Engineer: The target is a bacterial antibiotic biosynthesis monooxygenase: MHAIYFRWKVASGHEQDFERAWQELTELIRAERGGLGSRLHRCADGHYFAYAQWPSELVWAVQPEPTARMAELRNQMRACAELVDGPLRGDVVADLLVSATPE

The starting nanobody, numbered sequentially, is: QVQLQESGGGLVQAGGSLRLSCAASGRTSSITAVGWFRQAPGKEREFVAAISIYGDLTKYVDSVKGRFTISRDNSKNTVYLEMNSLKPEDTAVYYCGAMLWFPGLPTREDLVDYWGQGTQVTVSS

Folding the sequences together gives this model.
């Protein structure tokens, strides 16, 4: 399993638009491109960071061209934010995450 | 936070060759793919070729297939466009564009996050 980290600086007042576009884009990547999901985190200083998972580095690296909808959502995110770090990529060598959701 | 500098343009006779370079600086680790675009006088900027930085993907517009070759040297943060059998209709300003973080190839302008300033290629008959 291959993991990717990104960080954005989101323009003040555009946080909801950024979060919505990121969510929709992530849902499409999961549904159409083999992504294993992502978690988005809001920081106190207007920064966001995301952790994303893929089955392998190869699956991520050989992705076909973005669809028109994916490109539109990506551009909505770019209109709200600047990428300030990443992609930082690595293979998962230990996974000790647990769900916070009780039964 | 990414700067792109094109070089290698110039005047060449039809049938000749040029090699364009796109050197990247700044946060180059964020670049996932690079594309070349061109704009002839009075026309829209059009896609020419693209290459992924992390995979073995390339794409070309049909009019340049077999004549142009895109390649990369990641140790120099540089992408090359080798142009052979040049024709007068290849005359244009050539721009490189970088796509950040997103997987795939920047085959459209709206996928490009940072542009170079362009280099002129003029092919005389």
């Amino acid at each position: 399993m291959h993991a990717i980290y990104f960080r954005w600086k989101v323009a003040s007042g555009h946080e909801q638009d950024f979060e919505r576009a990121w969510q929709e884009l992530t849902e499409l990547i999961r549904a159409e491109r083999g992504g294993l999901g992502s978690r988005l985190h809001r920081c106190a200083d207007g920064h966001y960071f995301a952790y994303a998972q893929w089955p392998s580095e190869l699956v991520w690296a050989v992705q076909p061209e973005p669809t028109a909808r994916m490109a539109e959502l990506r551009n909505q995110m770019r209109a709200c934010a600047e990428l300030v770090d990443g992609p930082l990529r690595g293979d998962v060598v230990a996974d000790l995450l647990v769900s916070a959701t009780p039964e | 936070q990414v700067q792109l500098q094109e070089s290698g343009g110039g005047l060449v006779q039809a049938g000749g060759s040029l090699r364009l370079s796109c050197a990247a600086s700044g946060r180059t680790s964020s670049i996932t793919a690079v594309g070349w675009f061109r704009q002839a006088p009075g026309k829209e900027r059009e896609f020419v070729a693209a290459i992924s930085i992390y995979g073995d993907l390339t794409k070309y517009v049909d009019s340049v297939k077999g004549r142009f070759t895109i390649s990369r040297d990641n140790s120099k943060n540089t992408v090359y466009l080798e142009m052979n059998s040049l024709k007068p209709e290849d005359t244009a300003v050539y721009y490189c564009g970088a796509m950040l973080w997103f997987p795939g190839l920047p085959t459209r302008e709206d996928l490009v996050d940072y542009w170079g300033q362009g280099t002129q290629v003029t092919v005389s008959s």

Analyst: All structures here are predicted, and each effect comes from a model's assessment of the interface rather than from measurement.

Engineer: What does F102->I do in the binder's CDR3?

Analyst: It makes binding far less likely, by the model. F102 rests against target L25, P66 and R74, while the mutant has no reliable placement. Isoleucine is also hydrophobic, so its branching near the backbone may be the problem.

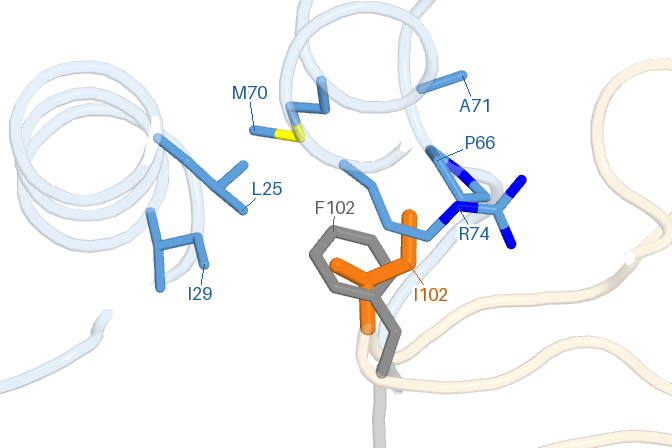
F102->I near target L25, P66 and R74, with the old side chain gray, the new orange and the target blue. Throughout, dashed lines are the polar contacts of just the one model drawn; the description keeps to bonds found in a majority of the models.

Engineer: And D113->A, also in CDR3?

Analyst: The model rates it less likely to bind. D113 forms salt bridges with target R74 and R78, which small, uncharged alanine hardly reaches. Losing that charge pairing is the probable cost.

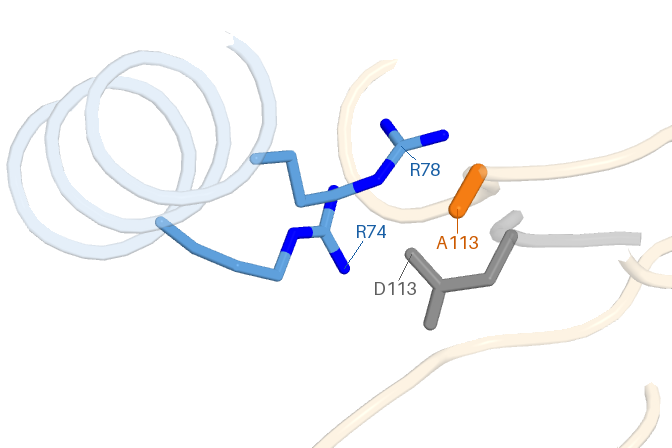
D113->A beside target R74 and R78.

Engineer: Next door, what about Y114->E?

Analyst: This mutant is more likely to bind, by the model, and becomes the current lead. Tyrosine only grazes target E82, and glutamate finds no stable partner here. The benefit may be indirect, since binder F102 gains packing against target I29 and M70.

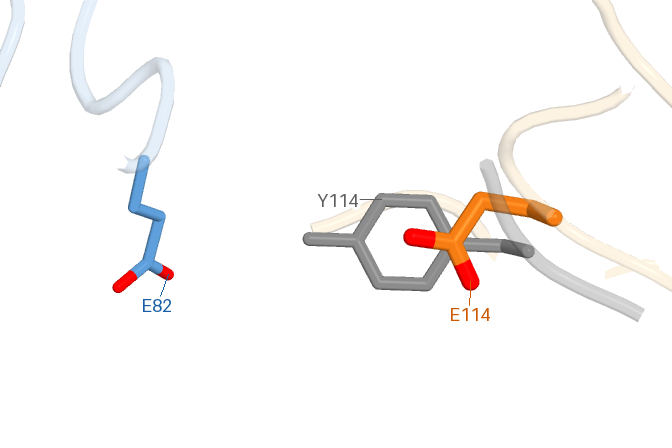
Y114->E near target E82.

Engineer: Suppose we add G55->D in CDR2 and P103->Y in CDR3.

Analyst: Predicted binding becomes much less likely. Binder position 55 stays marginal, but tyrosine gives up proline's contacts with target W54 and W60, keeping Q63 and reaching I29. The binder shifts, perhaps to accommodate the ring, though neither mutation is isolated.

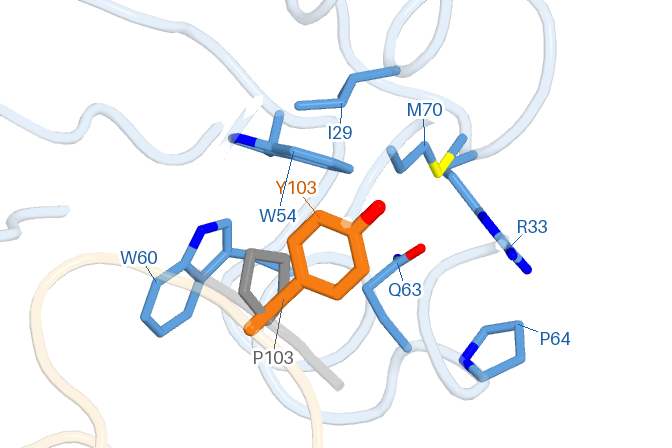
P103->Y among target I29, W54, W60 and Q63.

Engineer: How about R27->M in CDR1 with G104->I in CDR3?

Analyst: The pair is less likely to bind, by the model. Methionine lies against target L83 and V84 but loses arginine's hydrogen bond to the L83 backbone. Isoleucine meets target P66, which glycine only brushes, while binder F102 loses that contact. Either mutation could be responsible.

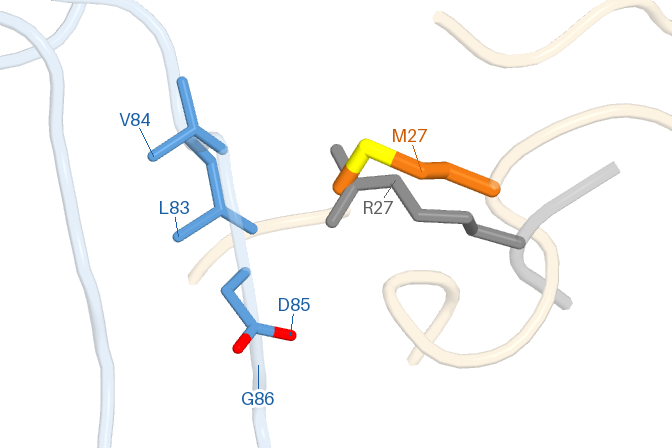
R27->M beside target L83 and V84.

Engineer: What happens with S29->F in CDR1?

Analyst: The modelled chance of binding falls. Serine skims target P87, and phenylalanine finds no lasting contact. Binder T32 and Y54 both leave target W60, suggesting that the ring disturbs nearby loops without contributing anything itself.

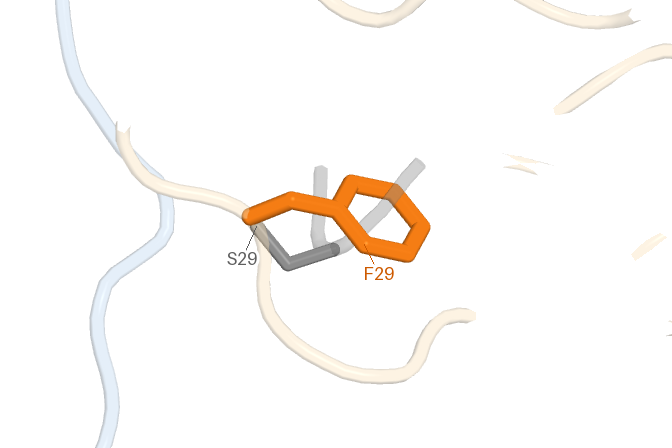
S29->F, with no target residue close enough to draw.

Engineer: And L105->M in CDR3?

Analyst: Binding is less likely, by the model. Leucine lightly touches the target's P64 to P66 loop, and methionine has no consistent contact. Binder K59 and T107 lose hold of target E65, so leucine may help position its surroundings.

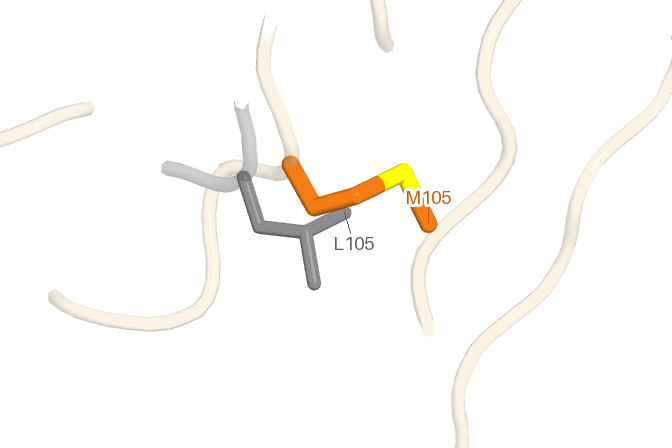
L105->M, with no target residue near enough to show.

Engineer: What about D113->N?

Analyst: The model finds this less likely to bind. Asparagine still lies against target R78, but the salt bridges to R74 and R78 vanish. It is close to aspartate in size, so, together with alanine, it points to the charge as what matters.

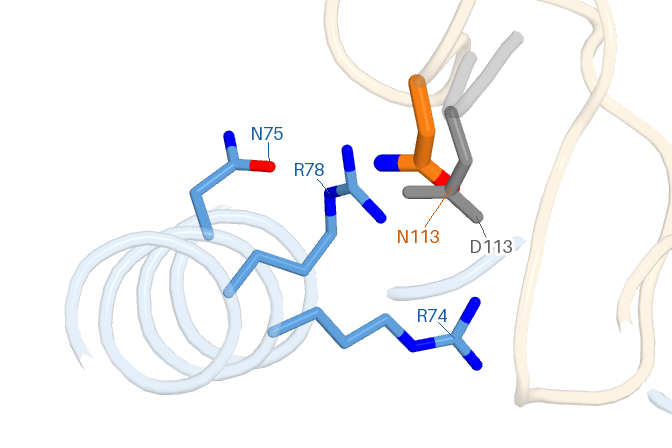
D113->N near target R74, N75 and R78.

Engineer: How does P103->Q fare?

Analyst: Binding becomes more likely, by the model, so the current lead now carries Q103 and E114. Glutamine keeps proline's contacts with target W60 and Q63, drops W54, and hydrogen bonds through its backbone to R33. Replacing proline also frees the backbone, which may help the loop settle.

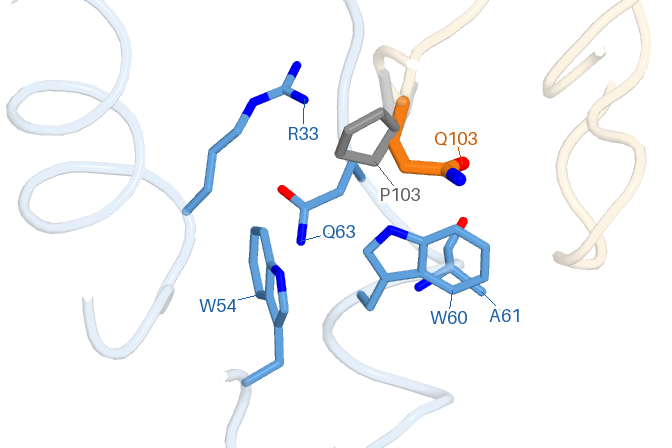
P103->Q among target R33, W54, W60 and Q63.

Engineer: And F102->L?

Analyst: The model judges it more likely to bind, and it joins the current lead. Leucine keeps target L25, P66, M70 and R74 while releasing I29 and R33. Binder R27 and S29 gain hydrogen bonds to the target backbone. Leucine, like phenylalanine, branches farther out than isoleucine, which may explain their different fit.

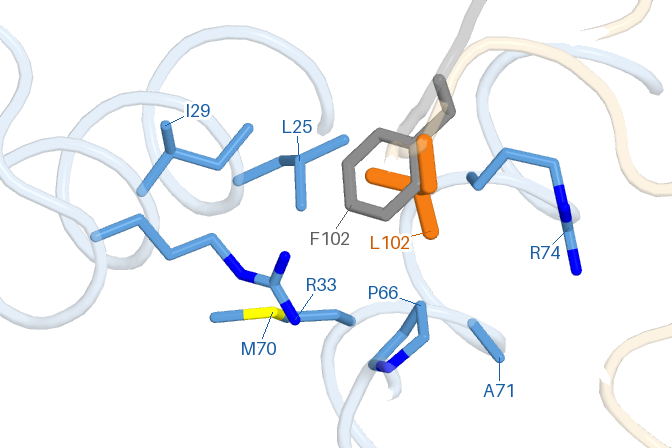
F102->L among target L25, P66, M70 and R74.

Engineer: What if proline returns, with Q103->P?

Analyst: That mutant is far less likely to bind, by the model. Both residues contact target W60 and Q63, and the R33 bond is already absent from the current lead. However, binder T107 and L111 lose contacts with target E65, so proline may constrain the loop unfavorably.

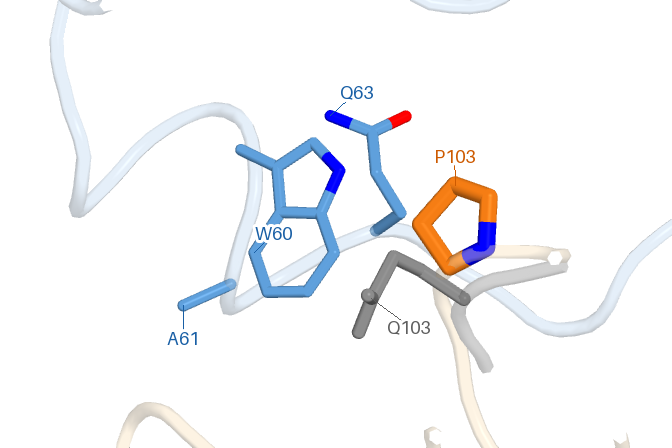
Q103->P beside target W60 and Q63.

Engineer: Consider Q103->L with L105->N.

Analyst: The predicted likelihood of binding drops sharply. Leucine preserves the packing against target W60 and Q63, and position 105 remains peripheral. Binder T107 again loses its backbone hydrogen bond to target E65, and L100 leaves target R78. The loop may be disturbed by either mutation or both.

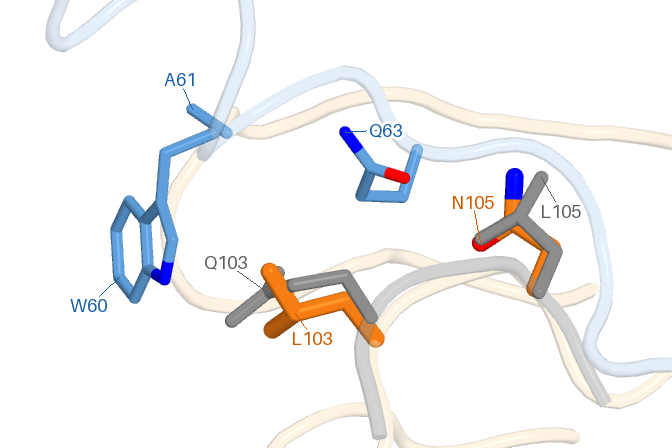
Q103->L and L105->N, with target W60, A61 and Q63.

Engineer: What does L102->R do?

Analyst: By the model, binding is much less likely. Leucine's packing against target L25, P66, M70 and R74 gives way to an uncertain placement of the binder. A positive charge probably suits neither this largely hydrophobic patch nor the neighboring R74.

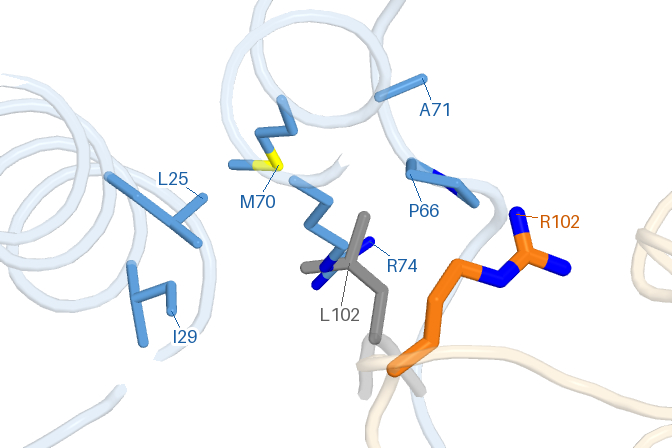
L102->R among target L25, P66, M70 and R74.

Engineer: In CDR1, what about S29->T?

Analyst: It is about as likely to bind, by the model, and the current lead keeps serine. Both residues carry a hydroxyl and hydrogen bond to the backbone of target G86, so the extra methyl seems unimportant.

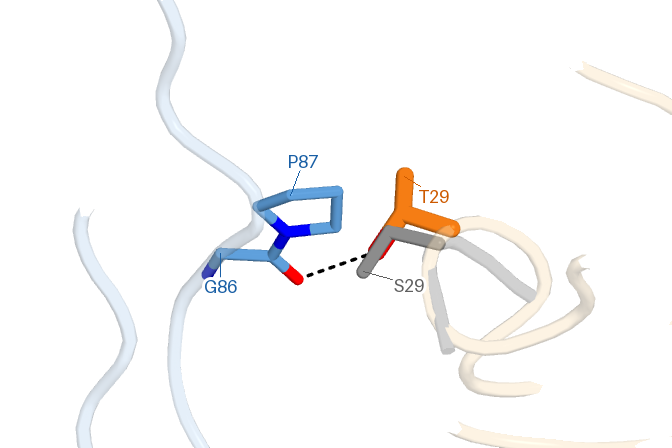
S29->T near target G86 and P87.

Engineer: And R27->Y together with S29->R?

Analyst: The model makes this pair more likely to bind, and both enter the current lead. Tyrosine lies along target L83, V84 and D85, trading arginine's hydrogen bond to the L83 backbone for one to G86. Binder R29 replaces serine's G86 bond with packing there and a salt bridge to target D85. This comparison cannot divide the credit.

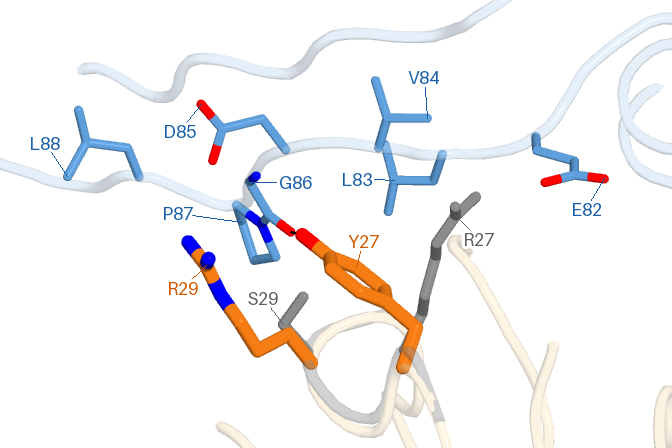
R27->Y and S29->R along target L83 to G86.

Engineer: From there, what does R29->N do?

Analyst: The modelled chance of binding is essentially unchanged, and R29 stays. Asparagine loses the salt bridge to target D85 and only brushes G86 and P87. That bridge appears dispensable, which suggests Y27 supplies much of the pair's benefit.

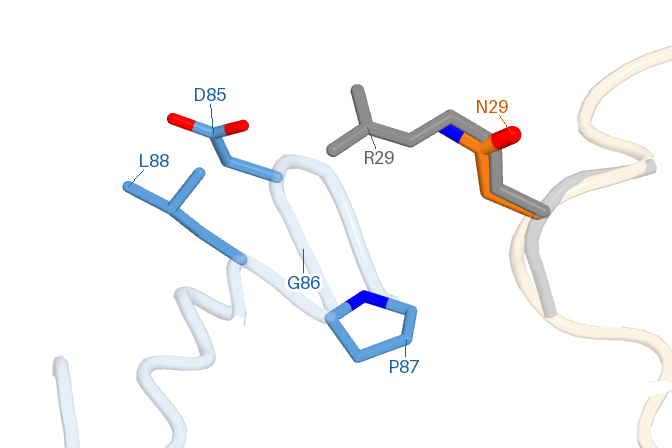
R29->N near target D85, G86 and P87.

Engineer: How about R29->H with S30->T?

Analyst: Together they are less likely to bind, by the model. Histidine loses the bridge to target D85, while binder position 30 grazes target L83 either way. Asparagine loses the same bridge at no clear cost, so the contacts do not explain this decline.

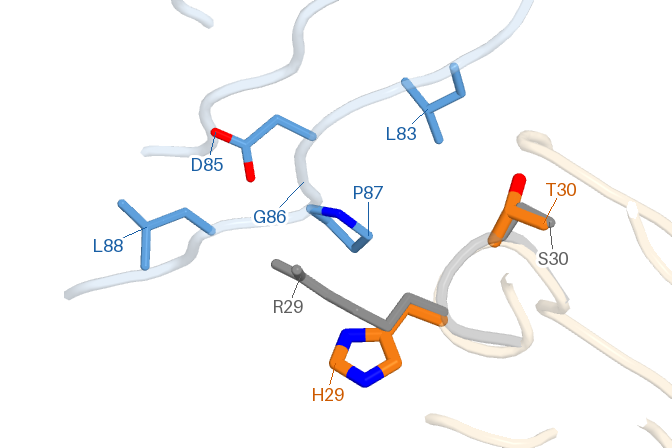
R29->H and S30->T near target L83, D85 and G86.

Engineer: And Q103->P, now with Y27 and R29 present?

Analyst: The model rates binding less likely, though the drop is smaller than before. Packing against target W60 and Q63 survives, but binder T107 once more loses its backbone hydrogen bond to target E65. That again suggests an effect on loop shape.

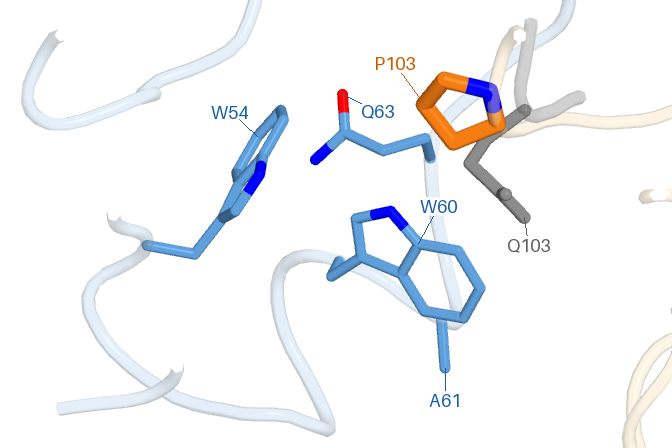
Q103->P near target W54, W60 and Q63.

Engineer: What about L102->R with D113->E?

Analyst: This mutant is far less likely to bind, by the model. It has no dependable placement, so neither leucine's packing nor aspartate's bridges to target R74 and R78 has a clear replacement. L102->R alone is already very damaging, leaving glutamate's own effect unknown.

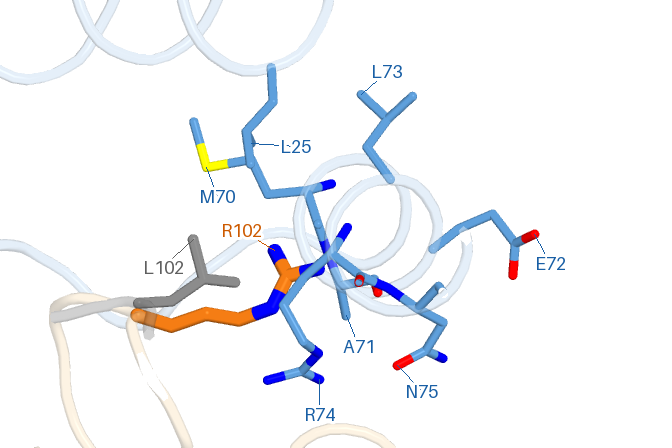
L102->R, laid onto the earlier design's pose, near target L25, M70 and R74.

Engineer: Which design comes out best overall?

Analyst: The current lead, carrying R27->Y, S29->R, F102->L, P103->Q and Y114->E. The model places it confidently and finds it far more likely to bind than the starting nanobody.

Its sequence is: QVQLQESGGGLVQAGGSLRLSCAASGYTRSITAVGWFRQAPGKEREFVAAISIYGDLTKYVDSVKGRFTISRDNSKNTVYLEMNSLKPEDTAVYYCGAMLWLQGLPTREDLVDEWGQGTQVTVSS

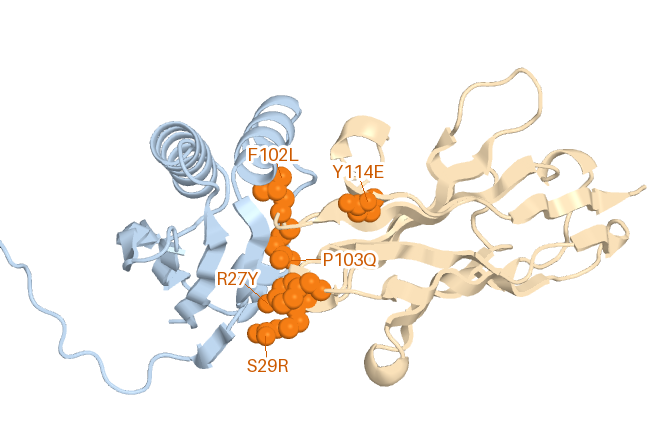
The final complex, with the target pale blue, the binder pale orange and mutated side chains as orange spheres.

Engineer: What does this target want from a binder?

Analyst: The predictions favor a hydrophobic CDR3 core with acidic residues nearby. Binder position 102 prefers leucine against target L25, P66, M70 and R74. Beside it, W101 contacts target W8, M77 and L83, although no mutant tests it. Binder D113 appears to need its negative charge for target R74 and R78, and E114 also pairs with R78 in the final model.

Glutamine is favored at binder position 103, against target W60 and Q63, with the loop arranged so that binder T107 hydrogen bonds to target E65. In CDR1, tyrosine at 27 suits the target's L83 to G86 stretch, while position 29 accepts several polar side chains.

The predictions argue against isoleucine or arginine at binder position 102, proline at 103, methionine at 105, alanine or asparagine at 113, and phenylalanine at 29.